Interviewer: The target is the Cu(I)-responsive transcriptional regulator from Acetobacteraceae.

Target sequence: MNIGEAARRSGLSAKMIRHYEAEGLLAPQRLSNGYRDYAEADLAVLRFIRHARALAFPLEDVRRLLALWRDRHRASADVRRIALDHVAALEAKAEAMQAMARSLRHLAAHCHGDGRPDCPILDELEKLP

Starting minibinder: MSKREVFREYIRTLMNFIRAARRWRRKVREGADPAEVAEAQFAANDALDVNFKYYVMNKAANQ

Predicted complex (target, then binder):
Amino acid sequence: MNIGEAARRSGLSAKMIRHYEAEGLLAPQRLSNGYRDYAEADLAVLRFIRHARALAFPLEDVRRLLALWRDRHRASADVRRIALDHVAALEAKAEAMQAMARSLRHLAAHCHGDGRPDCPILDELEKLP
Amino acid sequence: MSKREVFREYIRTLMNFIRAARRWRRKVREGADPAEVAEAQFAANDALDVNFKYYVMNKAANQ
């Protein structure tokens, strides 16, 4: 299939498919006219990438997961470790964002919110070492 | 990197993440094409990862 059909069937843009090819995650065959020819196996790889990226895995972890998916002799413990490390990373990011939201909410509660120039929010943002 | 440079990058990358996250949310709300939603989602996820790197560096610089 051509890149337009592969994009439609994978739910990825042609730009994203070219990016993943450039990253070495898939290598479609070339036709005699030079066009890329995507097989059903290439589509399966593209869908795997899409699903892993939708879970917010960084591309380096997607590469590791894809290699394990292709490995007949993989240990499921390796996949489990990648997944649990990713859960911990997501939880840490969520906590950091919630801490920031709490700090801004606190500062906003002490801001007049009128025409006066004094504002704790600006004071904190301008505070530099 | 200096403490001041780390803080600037933390704020800059936070703003980039917020813009990407708002774009993603808008694409979902308007029922955009699945590939457009995926592109916006992945961009927001990547922007968060970059921002989180500087969040950690900024937190360490102020300890």

All structures and binding changes here are computed predictions, not observations.

If we give the binder tryptophan in place of Phe7 and leucine in place of Ala35, should we expect improvement?

Designer: No, expect a steep decline. In the template, our best design so far, Phe7 rests on target Leu128 and Ala35 on target Leu12. Both replacements are bulkier and may crowd those spots, but the mutant has no reliable pose to inspect.

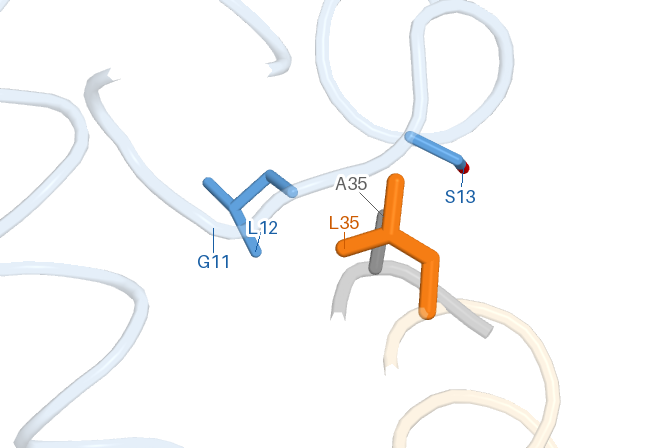
Leucine in place of Ala35 near target Gly11, Leu12 and Ser13, with the old side chain gray, the new orange and the target blue. Each close-up shows one of several predicted models, with close polar atoms joined by dashes; the text goes by what most predictions agree on, which may be fewer bonds.

Interviewer: Does a binder with leucine in place of Phe7, threonine in place of Phe42 and tyrosine in place of Phe52 outperform the template?

Designer: No, it is predicted to do far worse. Phe42 normally lies against the target's Met16, Arg50, Arg53 and Ala54, and Phe52 against its Ala92, Lys93 and Ala96. Threonine probably covers too little surface, though with placement uncertain, any of the mutations could be responsible.

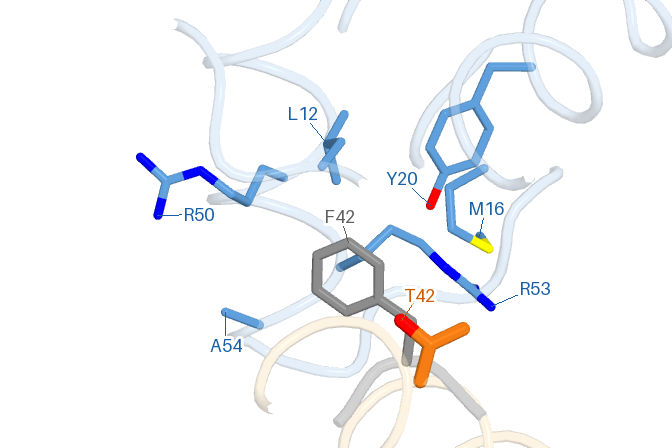
Threonine in place of Phe42, with target Met16, Arg50, Arg53 and Ala54.

Interviewer: Suppose the binder has glutamate in place of Gln41 and asparagine in place of Phe42. What happens?

Designer: Binding would probably weaken sharply, and no convincing pose emerges. Gln41 hydrogen-bonds to the backbone of target Ala54, and glutamate lacks its amide donor. Asparagine, meanwhile, is small and polar where a broad hydrophobic ring sat.

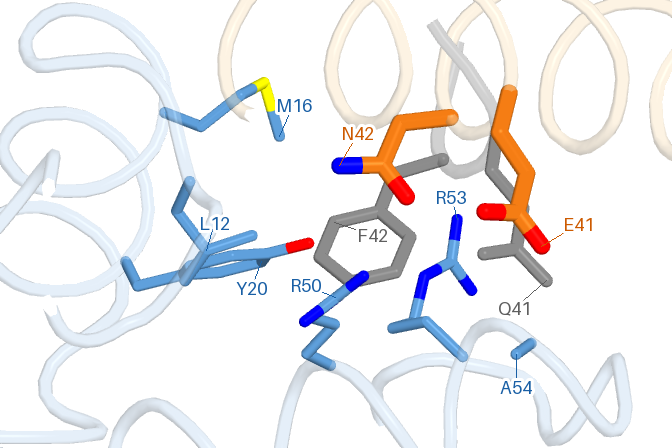
Glutamate in place of Gln41 and asparagine in place of Phe42, near target Arg53 and Ala54.

Interviewer: Should methionine in place of the binder's Gln41, with glutamine in place of Phe52, help?

Designer: No, expect a large decline, with no dependable placement. Methionine cannot make Gln41's hydrogen bond, and polar glutamine plausibly suits the methyl groups of target Ala92 and Ala96 less than a flat ring does.

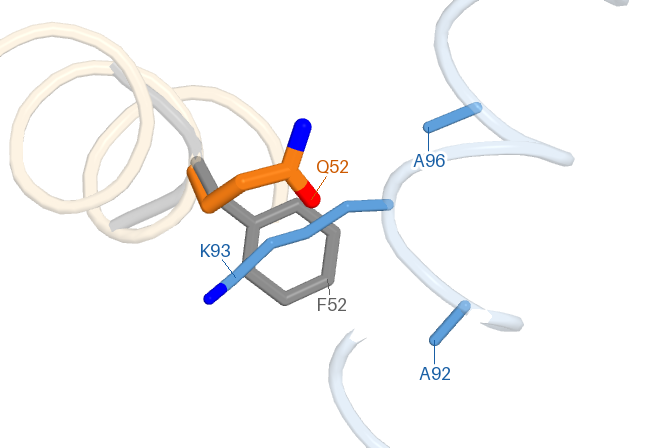
Glutamine in place of Phe52, laid onto the template's pose beside target Ala92, Lys93 and Ala96.

Interviewer: Is the binder better with isoleucine in place of Phe7 and tryptophan in place of Phe42?

Designer: No, it falls far short in the prediction, and its pose is unresolved. Tryptophan keeps position 42 aromatic but may be too large beside target Met16. Isoleucine also changes the shape facing target Leu128, so the blame is unclear.

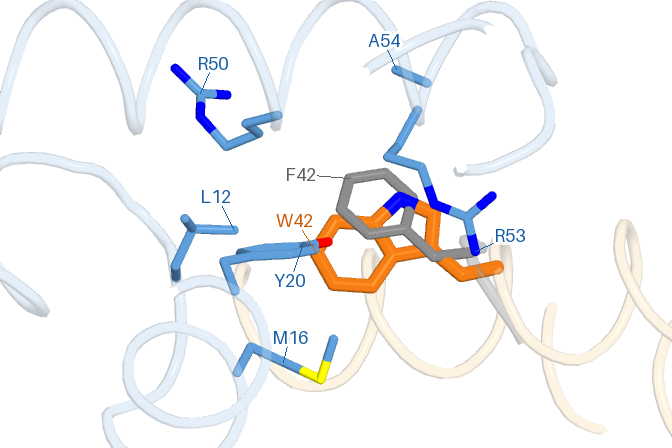
Tryptophan in place of Phe42, with target Leu12, Met16, Arg50 and Arg53.

Interviewer: What happens with valine in place of the binder's Leu48 and arginine in place of Phe52?

Designer: Binding would probably be much weaker. Leu48 only grazes target Lys93 and Met97, and valine is shorter still. Arginine could bring positive charge beside that lysine, but no trustworthy pose confirms this.

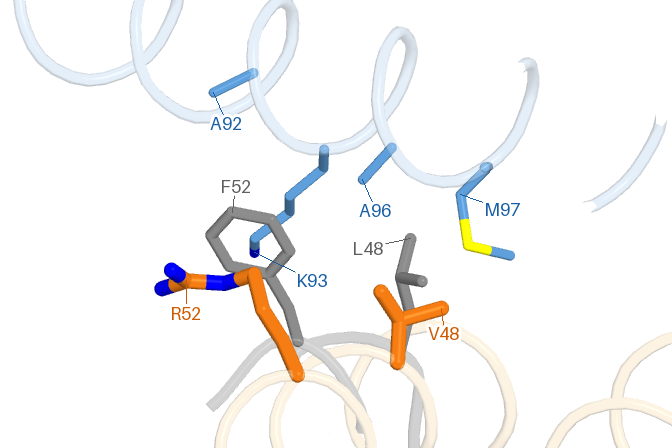
Valine in place of Leu48 and arginine in place of Phe52, near target Lys93, Ala96 and Met97.

Interviewer: Should we expect a gain from lysine in place of the binder's Phe7 and leucine in place of Tyr10?

Designer: Yes, improvement is expected, and this mutant becomes the template. Lys7 still leans on target Leu128, presumably through its hydrocarbon stem, while Leu10 only brushes target Met100, where tyrosine packed. Binder Ala35 gains contact with target Ser13. The binder may seat differently, but neither mutation can be credited alone.

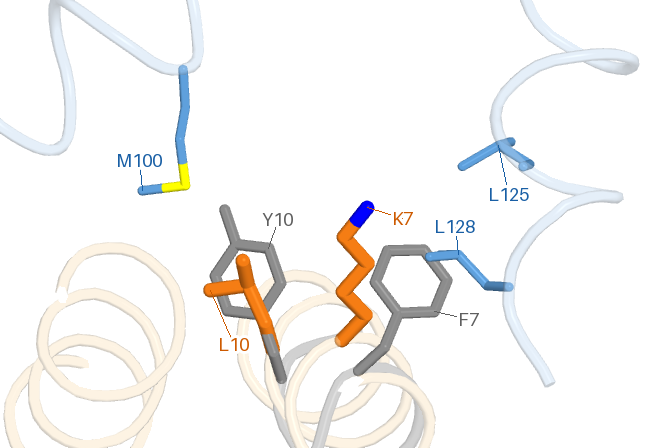
Lysine in place of Phe7 and leucine in place of Tyr10, with target Met100, Leu125 and Leu128.

Interviewer: Does lysine in place of the binder's Phe17, with phenylalanine in place of Asp49, beat that template?

Designer: No, it is predicted to be far worse, with no settled pose. Phe17 gives target Met97 a hydrophobic partner, and Asp49 forms a salt bridge with target Lys93. The mutant likely mismatches both, offering charge to the methionine and none to the lysine.

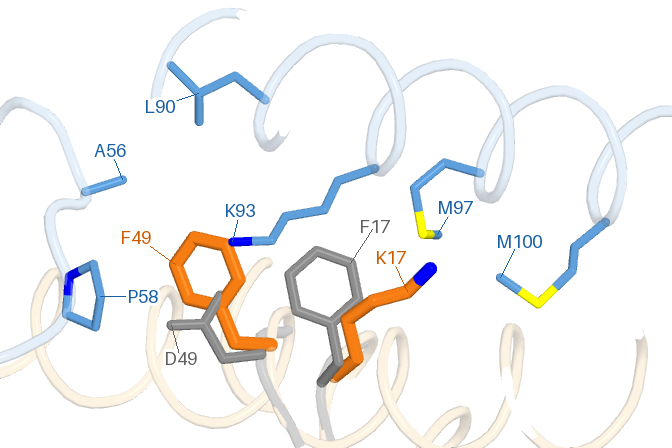
Lysine in place of Phe17 and phenylalanine in place of Asp49, laid onto the template's pose near target Lys93 and Met97.

Interviewer: Suppose the binder has lysine in place of Arg4 and aspartate in place of Ala38?

Designer: Binding would probably drop steeply. Lys4 keeps arginine's contact with target Pro129. Ala38 only skimmed target Gly11, whereas Asp38 forms a salt bridge with target Arg50. However, binder Phe42 loses target Met16 and Arg50, and binder Ala35 loses target Ser13. The new pairing may cost more in packing than it returns.

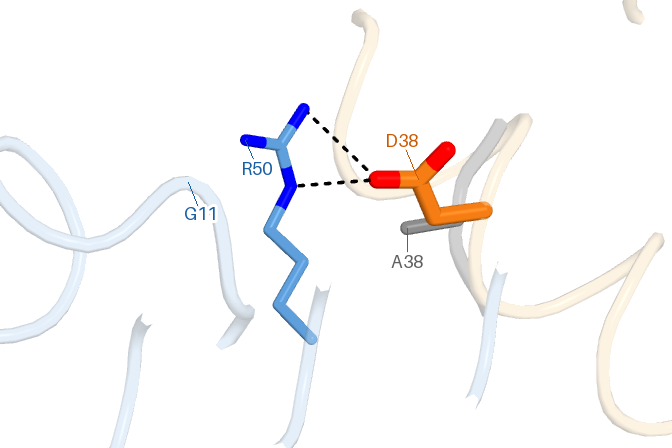
Aspartate in place of Ala38, with target Gly11 and Arg50.

Interviewer: Would tyrosine in place of both Leu10 and Leu48 improve the binder?

Designer: No, expect a decline. Tyr10 is as marginal on target Met100 as leucine. Tyr48 retains the template's packing on target Lys93 and Met97 and adds a hydrogen bond to that lysine's backbone. But binder Lys7 leaves target Leu128, and binder Asn45 loses its bond to target Arg53's backbone, perhaps outweighing the gain.

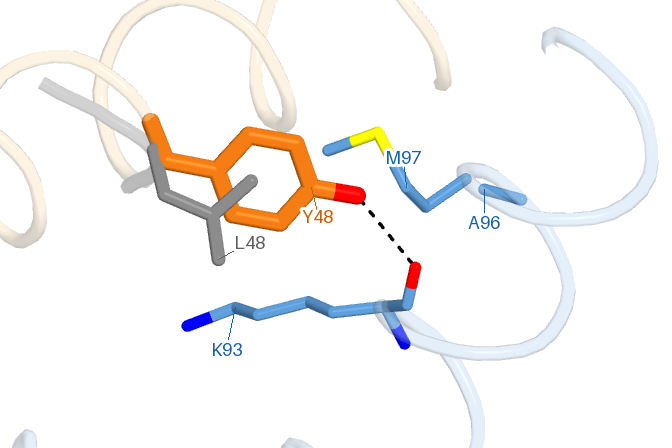
Tyrosine in place of Leu48, with target Lys93, Ala96 and Met97.

Interviewer: Does the binder do better with valine in place of Leu14 and alanine in place of Phe42?

Designer: No, it is predicted to do much worse and cannot be placed reliably. Leu14 sits against target Met100, and Phe42 covers the patch around target Met16. Shortening both probably leaves gaps.

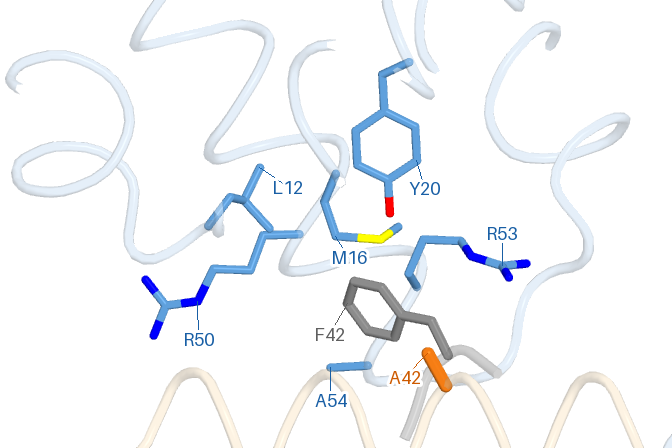
Alanine in place of Phe42, with target Met16, Arg50, Arg53 and Ala54.

Interviewer: What would alanine in place of the binder's Leu14 and arginine in place of Glu39 do?

Designer: Binding would probably weaken. Arg39 packs against target Met16 as glutamate did, despite the reversed charge. Ala14 hardly reaches target Met100, and binder Tyr55 loses that methionine too, suggesting a cost from thinner hydrophobic cover.

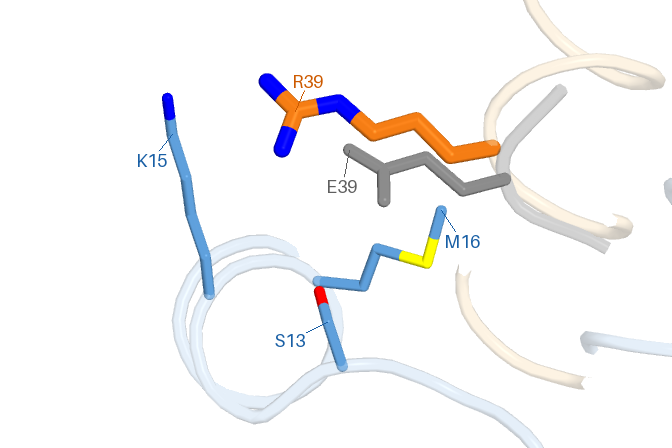
Arginine in place of Glu39, with target Ser13, Lys15 and Met16.

Interviewer: Should we expect improvement from methionine in place of the binder's Phe42 and leucine in place of Phe52?

Designer: No, expect a severe decline, without a credible pose. Both remain hydrophobic, so greasiness alone seems insufficient. At least one of these target patches may need the ring's flat shape.

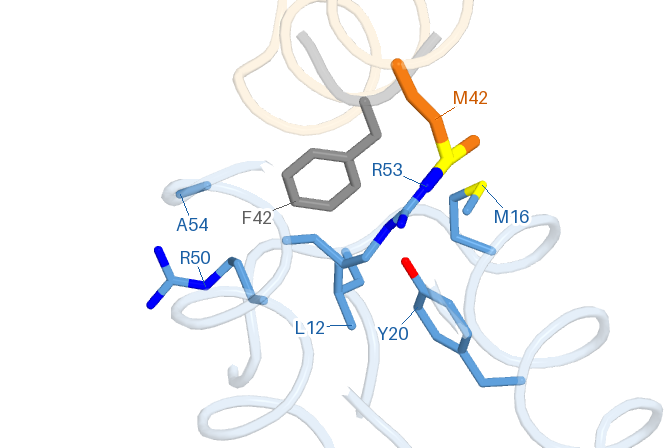
Methionine in place of Phe42, with target Met16, Arg50, Arg53 and Ala54.

Interviewer: Does tryptophan in place of the binder's Leu14, with serine in place of Asp49, outperform the template?

Designer: No, it underperforms in the prediction. Trp14 keeps target Met100 and also reaches target Leu104, while Ser49 holds target Lys93 by a hydrogen bond instead of a salt bridge. The lost charge pairing may matter, or tryptophan may fit less well.

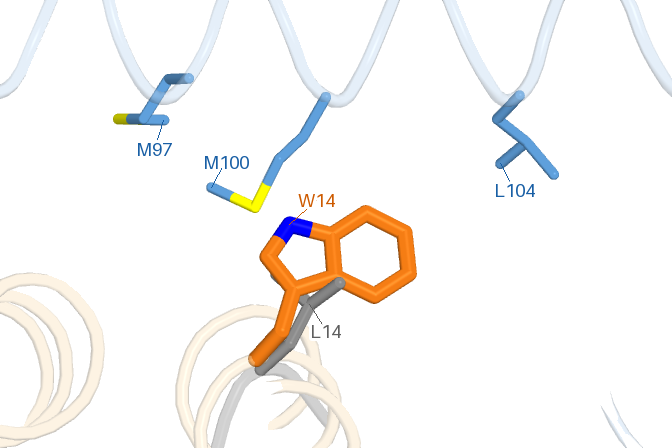
Tryptophan in place of Leu14, with target Met97, Met100 and Leu104.

Interviewer: Suppose we put leucine in place of the binder's Arg8 and serine in place of Phe42?

Designer: Binding would probably fall sharply, and the pose is indeterminate. Arg8 ordinarily touches target Pro129 at the chain's end. I suspect tiny, polar serine more, since it cannot cover Phe42's broad footprint.

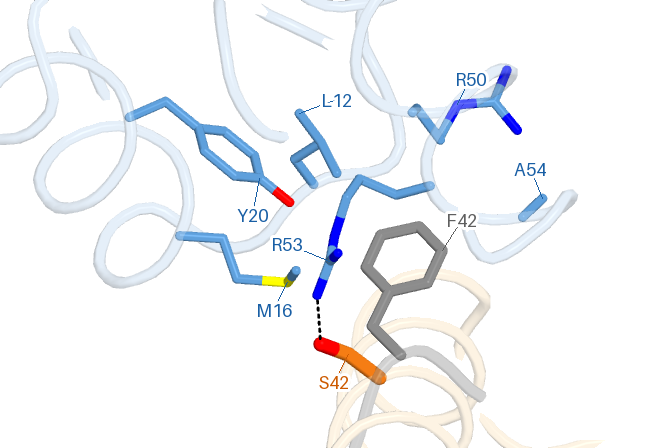
Serine in place of Phe42, with target Met16, Arg50, Arg53 and Ala54.

Interviewer: Would the binder gain from threonine in place of Ile18, phenylalanine in place of Asn45 and leucine in place of Ala61?

Designer: Yes, improvement is expected, making this the template. Positions 18 and 61 have no lasting target contact before or after. Phe45 gives up asparagine's bond to target Arg53's backbone but packs on target Ala54 as well as Ala56, while binder Gln41 loses its hydrogen bond. Covering those alanines plausibly compensates, though the other mutations may contribute.

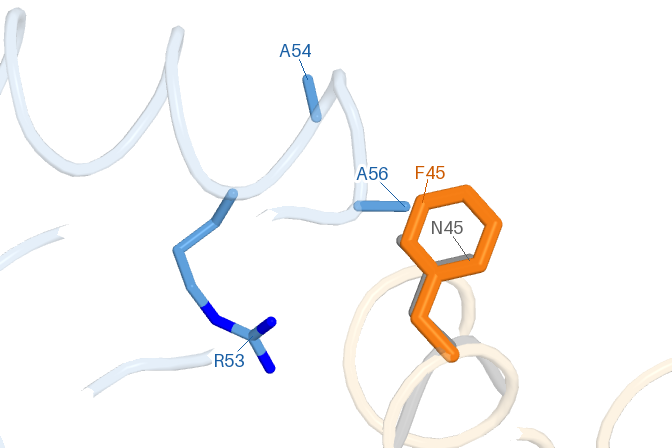
Phenylalanine in place of Asn45, with target Arg53, Ala54 and Ala56.

Interviewer: Is the binder better with tyrosine in place of Arg4 and arginine in place of Leu10?

Designer: No, it is predicted to be far worse. Tyr4 still touches target Pro129, and Arg10 loses only leucine's faint contact with target Met100. Those contacts do not explain so large a drop.

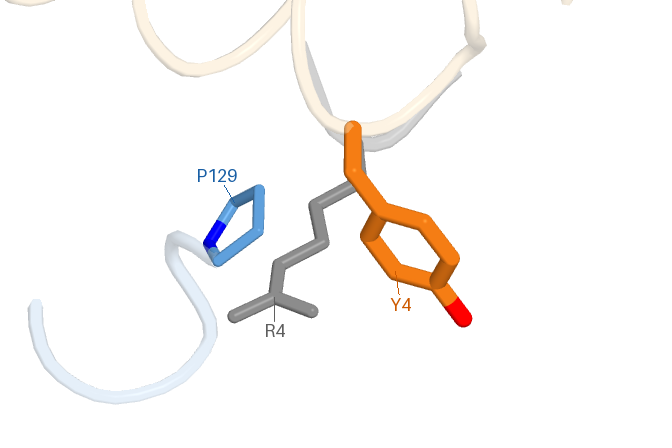
Tyrosine in place of Arg4, with target Pro129.

Interviewer: What happens with lysine in place of the binder's Arg19 and threonine in place of Val56?

Designer: Probably little change in predicted binding, so the template stays. Neither position steadily engages the target in either design, and the mutations preserve charge at 19 and shape at 56.

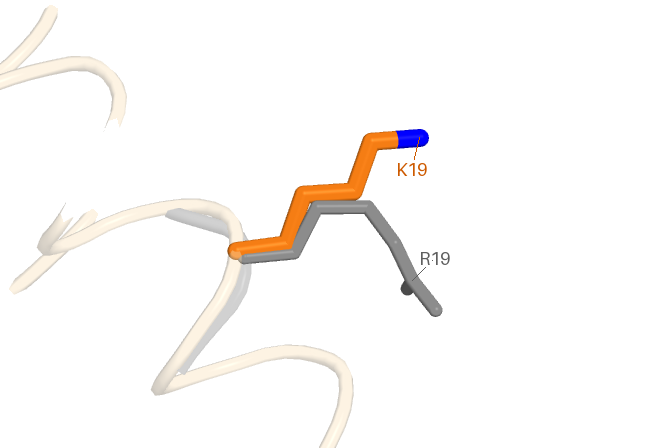
Lysine in place of Arg19, with no target residue near enough to draw.

Interviewer: Should we expect improvement from leucine in place of the binder's Ile11 and tryptophan in place of Phe45?

Designer: Yes, a gain is expected, and the mutant becomes the template. Leu11 trades isoleucine's packing on target Leu128 for a light touch on target Leu125. Trp45 stays against target Ala56 and hydrogen-bonds to target Ala54's backbone, which binder Gln41 also bonds to again. Tryptophan offers both a ring and an NH donor, a plausible advantage, though it is not tested alone.

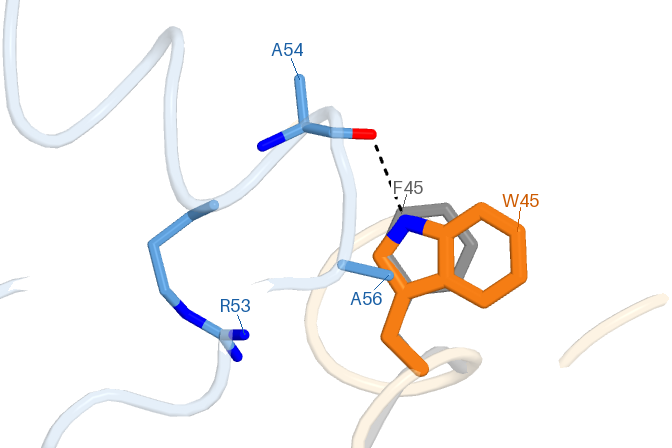
Tryptophan in place of Phe45, with target Arg53, Ala54 and Ala56.

Interviewer: Which design is best overall?

Designer: That one, predicted to bind far better than the start, with a confidently modelled interface. It carries forward Lys7, Leu10, Leu11, Thr18, Trp45 and Leu61.

Final sequence: MSKREVKRELLRTLMNFTRAARRWRRKVREGADPAEVAEAQFAAWDALDVNFKYYVMNKALNQ

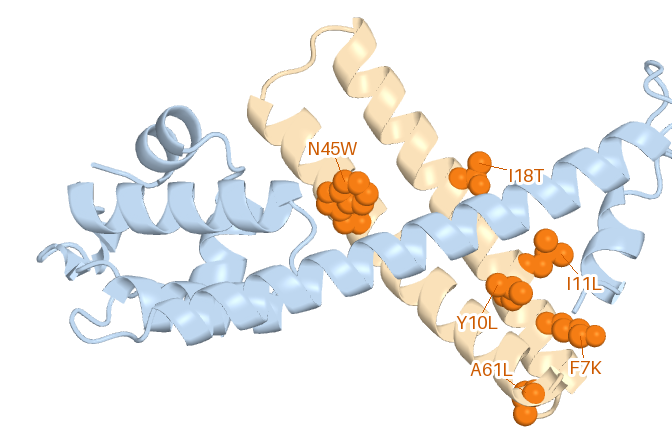
The final complex, with the target pale blue, the binder pale orange and side chains that differ from the start as orange spheres.

Interviewer: What does this target want from a binder?

Designer: The predictions favor a second helix with Phe42 against target Met16, Arg50, Arg53 and Ala54, and Phe52 against target Ala92, Lys93 and Ala96. Every mutant replacing either does far worse, although always alongside other mutations.

Between them, the predictions favor the hydrogen-bond donors Gln41 and Trp45 at target Ala54's backbone, and the acidic Asp46 and Asp49 opposite target Arg53 and Lys93. Hydrophobic Leu14, Phe17, Leu48 and Tyr55 cover target Met97 and Met100, while position 7 needs no ring.

They argue against replacing either central phenylalanine, shrinking Leu14, removing Asp49's charge, or adding polar contacts at the expense of existing packing.